User: The target is thiamine biosynthesis protein ThiS from Actinomycetota.

Target sequence: MTNVVQSVGKSLSVPTVTVKLPAAFHVLTGGRRQLPGEGENIRDVLVDVDRECPGVLDRLMDQEGSVKRYVNVYRNDNDIRGLDGLETKVENQDVIWIVPAVAGGSGTARIEESR

Starting minibinder: SDKVLDEIYKKFDNVVKSTKDKMKVMEAYLGGMKELADAQLKFAAESGDPKEVFRHYKKVVEVEDKMLEKFKKANQ

Modelled complex:
Amino acid sequence: MTNVVQSVGKSLSVPTVTVKLPAAFHVLTGGRRQLPGEGENIRDVLVDVDRECPGVLDRLMDQEGSVKRYVNVYRNDNDIRGLDGLETKVENQDVIWIVPAVAGGSGTARIEESR
Amino acid sequence: SDKVLDEIYKKFDNVVKSTKDKMKVMEAYLGGMKELADAQLKFAAESGDPKEVFRHYKKVVEVEDKMLEKFKKANQ
Repeated sequence: MTNVVQSVGKSLSVPTVTVKLPAAFHVLTGGRRQLPGEGENIRDVLVDVDRECPGVLDRLMDQEGSVKRYVNVYRNDNDIRGLDGLETKVENQDVIWIVPAVAGGSGTARIEESR
Repeated sequence: SDKVLDEIYKKFDNVVKSTKDKMKVMEAYLGGMKELADAQLKFAAESGDPKEVFRHYKKVVEVEDKMLEKFKKANQ
């Protein structure tokens, strides 16, 4: 029992979550606004979504593998920056929100206002 | 505020009710989606409170979902 679980169970017990993607991703998803994703943490879930819809990671991550400043990521009602970031563990049926934000926050807004 | 989101929906809904021209409906849909995105980013820039930005974005998604369903039915 235990050995069978160890040899196969990681794949069989991997959480499945819903990832809600903003409008900017529609061209990559064929118009789908949310997708299922499998993984033990946020990073693995987003990688799984990118397999289904190539290009999603490039729009979410910078070249150093960090979440771009133009988005915030929520696990259910919690900003992952207040958790373990991309290593935040997920549970089956969690909802992952990709929330558009202003890059640099007030910095971008100040530039637009001064112009 | 959130009322801008209802106005964007109503503008799209009025186009759908007023024409069978699929190109005009598609243009209104794409325009409405752009207006929702712009309104969301404007709210995010003005709010300064991430929890309020998230709450507002959930409302944006509700309106997007309503528009998509109406667009799909109009293009069937």

All structures and outcomes here come from computed predictions, with no affinity measured.

The first mutant changes binder Gln40 to His, in helix 2. The glutamine rests against target Pro100 and hydrogen-bonds to its backbone. What happens?

Expert: Predicted affinity rises, and this mutant becomes the baseline. His40 keeps both interactions with Pro100, so the contacts alone don't explain the gain. Its less flexible side chain may hold the hydrogen bond more steadily.

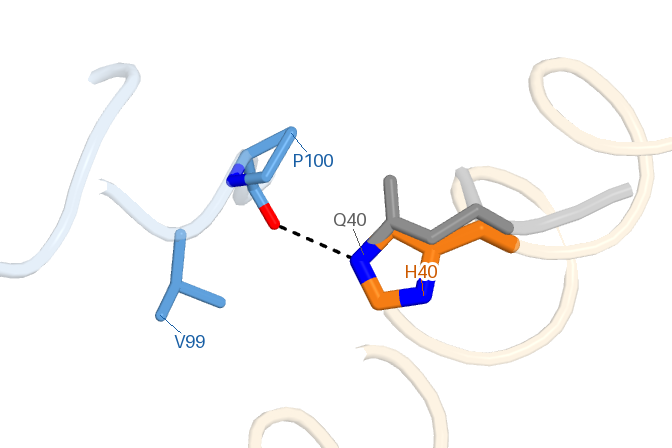
Binder Gln40 to His beside target Val99 and Pro100, with the old side chain gray, the new one orange and target residues blue. Each close-up shows one of several predicted models, with close polar atoms joined by dashes; the description keeps to bonds found in a majority of the models.

User: What about Ala44 to Leu in helix 2, with Tyr57 to Phe in helix 3? The alanine grazes target Val102, and the tyrosine lies against target Trp97, Val99 and Pro100.

Expert: The modelled interface deteriorates sharply, so the baseline stays. Leu44 meets target Pro100, Ala101 and Val102, while Phe57 keeps the tyrosine's partners and adds Pro22. However, binder His40 and Pro50 lose their hydrogen bonds to target Pro100 and Tyr74, respectively. Either the added bulk or the missing hydroxyl could be responsible.

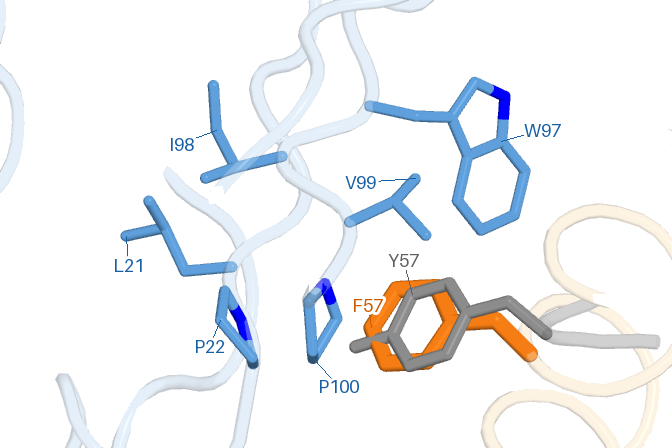
Binder Tyr57 to Phe, with target residues including Pro22, Trp97, Val99 and Pro100.

User: And Tyr57 to Met alone, against that same patch of Trp97, Val99 and Pro100?

Expert: It is predicted to be strongly deleterious and is dropped. The binder can no longer be placed reliably on the target. Methionine is hydrophobic, but its flexible chain probably cannot replace a broad, flat ring.

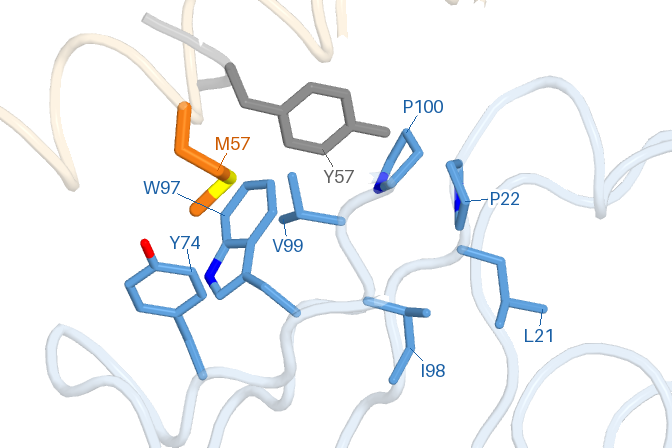
Binder Tyr57 to Met, with target residues including Tyr74, Trp97, Val99 and Pro100.

User: Next is Ala45 to Leu in helix 2, with Pro50 to Met in helix 3. Ala45 contacts target Val102, and the backbone of Pro50 hydrogen-bonds to target Tyr74.

Expert: This pair underperforms the baseline in silico by a wide margin. Leu45 finds no lasting partner, and Met50 only brushes target Asn72, Tyr74, Arg81 and Ala101. Proline may shape the start of helix 3 to meet Tyr74, though the two changes cannot be separated.

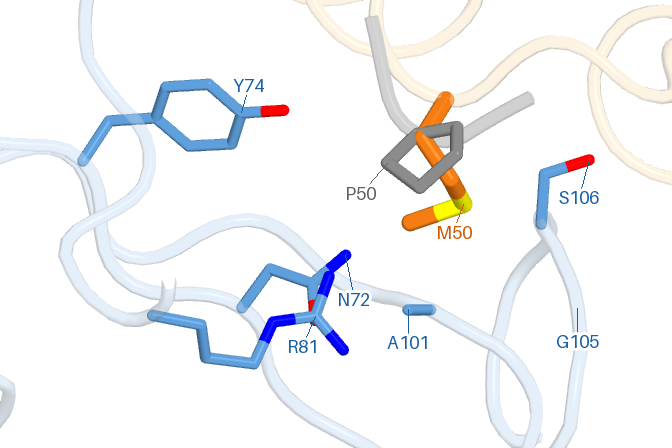
Binder Pro50 to Met, with target residues including Asn72, Tyr74, Arg81 and Ala101.

User: How does Tyr57 to Ala fare, where the ring meets target Trp97, Val99 and Pro100?

Expert: Predicted affinity falls steeply, and tyrosine stays. No dependable binding arrangement emerges, presumably because a methyl group leaves most of this hydrophobic patch uncovered.

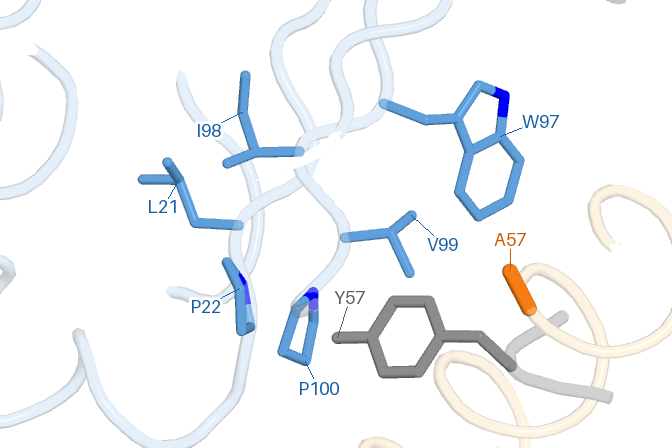
Binder Tyr57 to Ala, with target residues including Pro22, Trp97, Val99 and Pro100.

User: Binder His40 touches target Pro100 and bonds to its backbone. What does His40 to Val do?

Expert: The modelled interface deteriorates greatly, so histidine is retained. The binder shifts: its Val40, Val53 and Tyr57 meet target Ala103, and its Pro50 contacts target Gly105 while losing the bond to Tyr74. Valine's side chain cannot hydrogen-bond, which suggests that the bond at position 40 helps set the binder's placement.

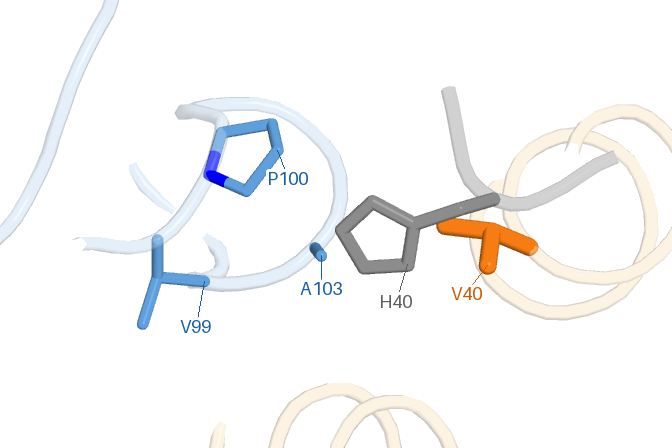
Binder His40 to Val, with target Val99, Pro100 and Ala103.

User: In helix 3, Phe54 sits against target Tyr74, Asp77, Trp97 and Val99. What about Phe54 to Leu?

Expert: It outperforms the baseline in silico and is carried forward. Leu54 keeps all those partners except Val99. Binder Leu41 gains contact with target Pro100 and Ala101, and binder Pro50 settles against Tyr74, although binder Val61 leaves Trp97. The smaller hydrophobic side chain may let its neighbours sit closer to the target.

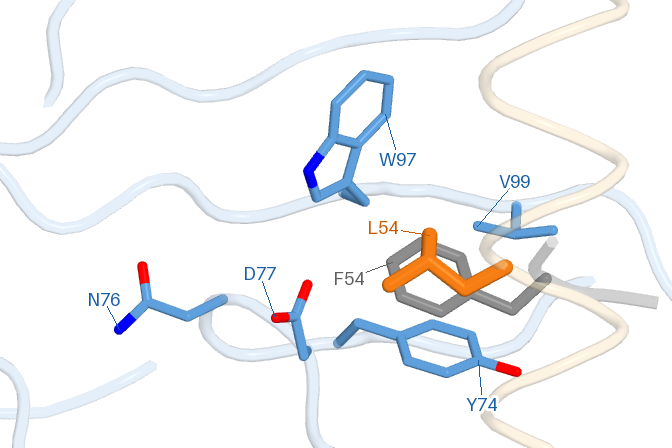
Binder Phe54 to Leu, with target Tyr74, Asn76, Asp77, Trp97 and Val99.

User: And Lys24 to Val, at a helix 2 position with no persistent target contact?

Expert: The change is predicted to be neutral and is not kept. Valine doesn't engage the target either, which probably explains the indifference.

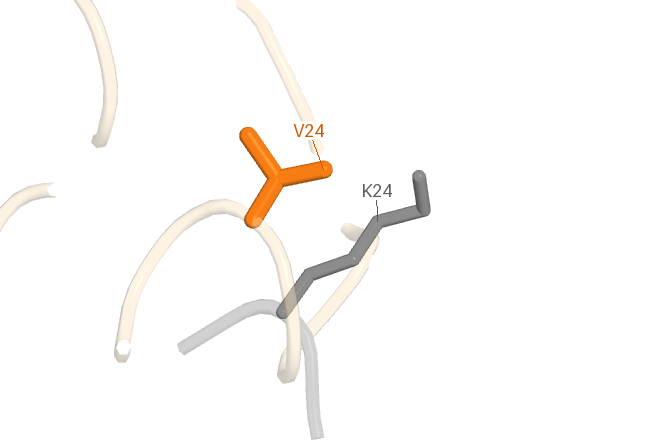
Binder Lys24 to Val, with no target residue near enough to draw.

User: What if Tyr57, still against target Trp97, Val99 and Pro100, changes to Arg?

Expert: Predicted affinity falls far below the baseline's, and the binder's placement becomes uncertain. A flexible, charged side chain likely suits this nonpolar surface poorly, even though arginine can stack on tryptophan.

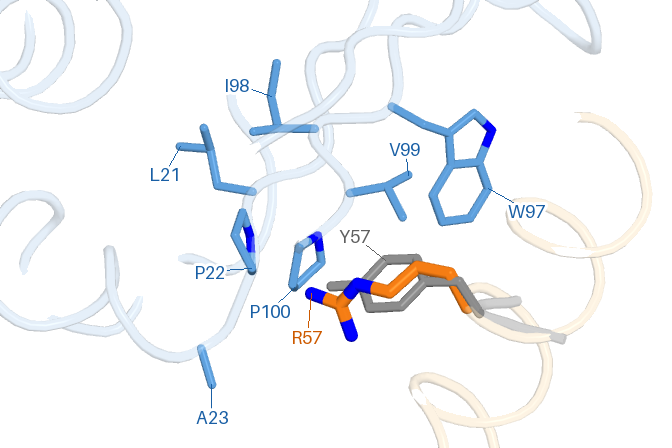
Binder Tyr57 to Arg, laid onto the earlier design's pose, with target residues including Trp97, Val99 and Pro100.

User: Binder Ala45 now only skims target Val102. How does Ala45 to Lys compare?

Expert: The modelled interface is about as good as before, and the baseline stands. Lys45 makes the same glancing contact, so its charged end may simply point into solvent.

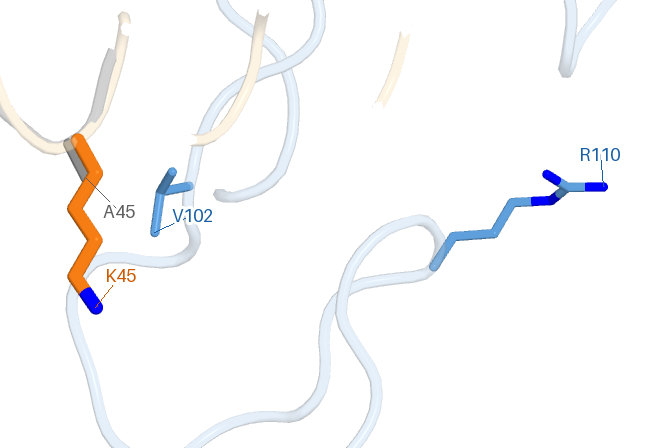
Binder Ala45 to Lys, with target Val102 and Arg110.

User: Consider Met33 to Tyr in helix 2, with Ser47 to Ala in the following loop. The methionine grazes target Ala23, and the serine has no regular target partner.

Expert: Together they are predicted to be highly deleterious, and neither is kept. Neither new residue holds a target contact, so the contacts don't account for a loss this large. An effect on the binder's own shape is possible.

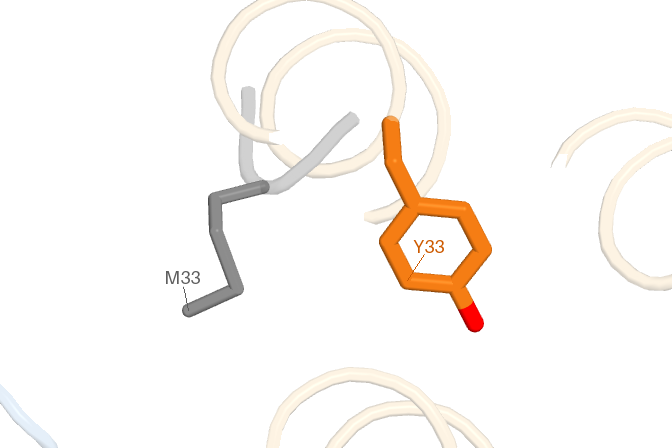
Binder Met33 to Tyr, with the old binder laid onto the new pose and no target residue near enough to draw.

User: What about Leu41 to Phe in helix 2, with Val53 to Pro in helix 3? The leucine lies along target Pro100, Ala101 and Val102, while the valine brushes target Tyr74 and Val99.

Expert: This mutant badly underperforms in silico, leaving the baseline in place. Phe41 keeps the leucine's partners, but Pro53 has no stable contact, and binder Pro50 no longer nestles against Tyr74. The new proline may distort helix 3, although the bulkier Phe41 could also contribute.

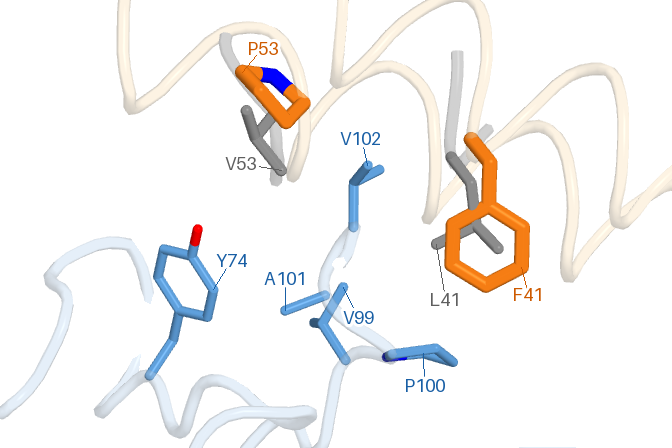
Binder Leu41 to Phe and Val53 to Pro, with target Tyr74, Val99, Pro100, Ala101 and Val102.

User: Next come Glu27 to Gln and Ala39 to Ile, both in helix 2. Neither original residue consistently touches the target.

Expert: The modelled interface improves, and both changes join the baseline. The new residues also lack steady target contacts, so the cause is unclear. Removing a negative charge or altering the binder's internal packing might help, but neither change can be credited alone.

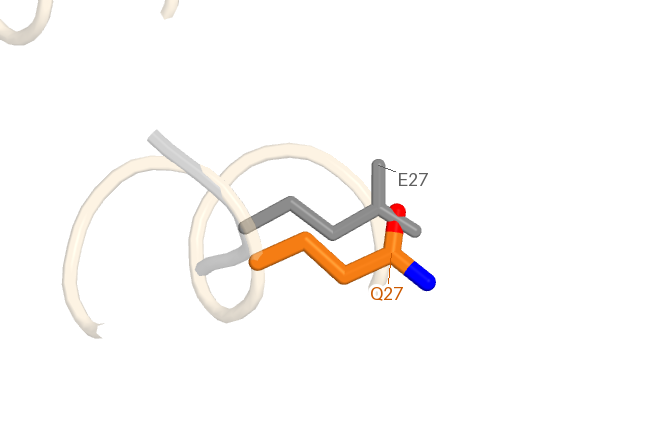
Binder Glu27 to Gln, with no target residue near enough to draw.

User: Lys58 in helix 3 forms a salt bridge with target Asp77 and leans on Trp97. What follows from Lys58 to His?

Expert: Predicted affinity falls, so lysine remains. His58 still meets Trp97 but loses the salt bridge. Shorter and mostly uncharged at neutral pH, histidine is probably a poorer partner for the aspartate.

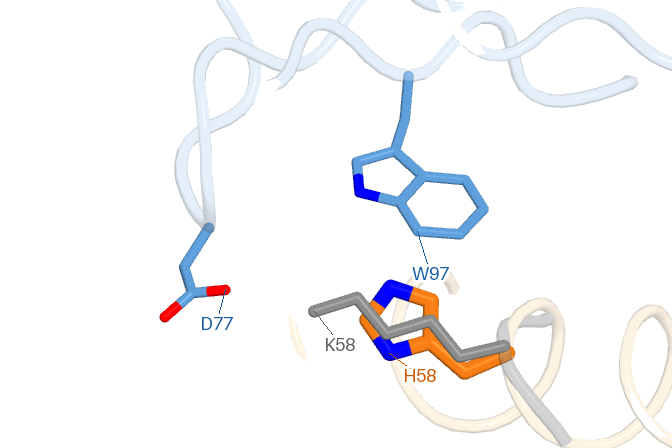
Binder Lys58 to His, with target Asp77 and Trp97.

User: And Tyr57 to Glu, at the contact with target Trp97, Val99 and Pro100?

Expert: That is predicted to be severely deleterious, and the baseline holds. The prediction gives no trustworthy placement for the binder. As with methionine, alanine and arginine, losing the ring is the likely problem, here perhaps compounded by the cost of burying a charge.

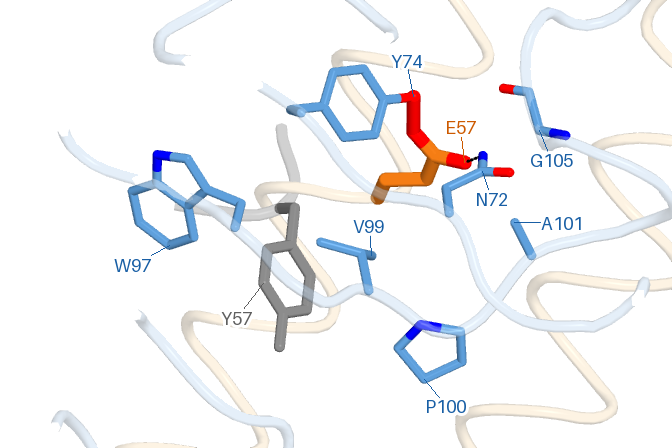
Binder Tyr57 to Glu, with target residues including Tyr74, Trp97, Val99 and Pro100.

User: How about His40 to Tyr, where histidine contacts target Pro100 and bonds to its backbone?

Expert: The mutant underperforms in silico and is set aside. Tyr40 preserves both interactions, but binder Leu41 loses contact with target Pro100 and Ala101. The longer side chain may hold this part of helix 2 away, while the surviving hydrogen bond could explain why the loss is milder than with valine.

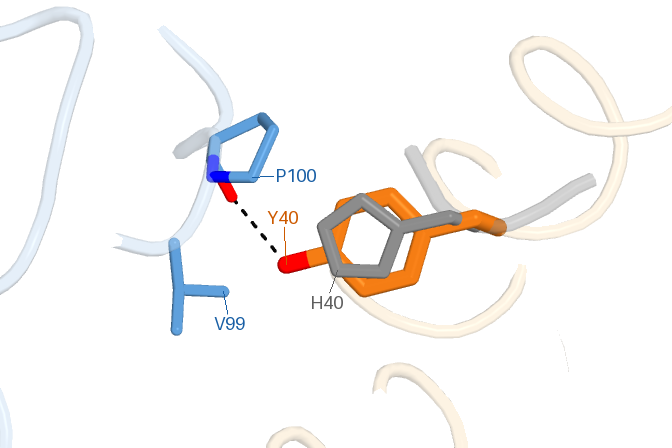
Binder His40 to Tyr, with target Val99 and Pro100.

User: Which design is best overall, and what does this target want from a binder?

Expert: The best carries Glu27 to Gln, Ala39 to Ile, Gln40 to His and Phe54 to Leu. It far outperforms the starting design in silico, and its interface is predicted with confidence.

Final sequence: SDKVLDEIYKKFDNVVKSTKDKMKVMQAYLGGMKELADIHLKFAAESGDPKEVLRHYKKVVEVEDKMLEKFKKANQ

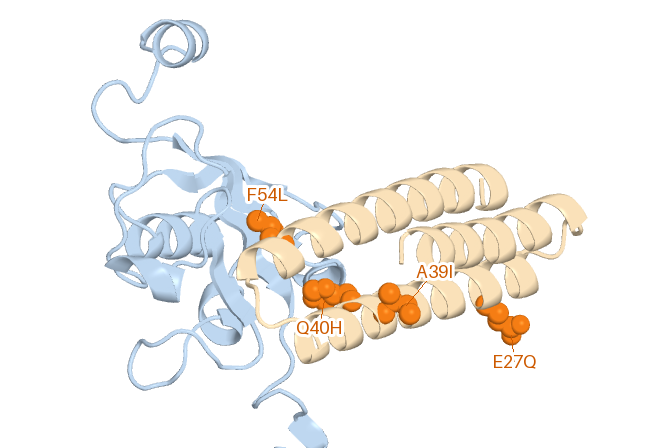
The final complex, with the target pale blue, the binder pale orange and side chains that differ from the start as orange spheres.

The predictions favor a hydrophobic centre, with binder Tyr57 covering target Trp97, Val99 and Pro100. Every nonaromatic replacement tried there fares far worse, while phenylalanine is untested alone. Nearby, leucine is preferred to phenylalanine at binder position 54, against target Tyr74, Asp77 and Trp97, and binder Leu41 covers target Pro100 through Val102.

Around this centre, they favor well-placed polar contacts. Binder position 40 does best with a moderately sized side chain that hydrogen-bonds to the backbone of target Pro100, histidine leading those tried. Binder Lys58 supplies a positive charge for target Asp77, and binder Pro50 meets target Tyr74 and Asp79, bonding to the tyrosine through its backbone. The final model also has binder Lys51 hydrogen-bonding to target Asn78, and binder Glu64 and Asp65 forming salt bridges with target Arg33, though no mutant tests these.

The predictions argue against removing the ring at binder position 57, the hydrogen bond at 40 or the charge at 58. More tentatively, they discourage a proline at 53 and added bulk that gains local contacts at the expense of existing hydrogen bonds.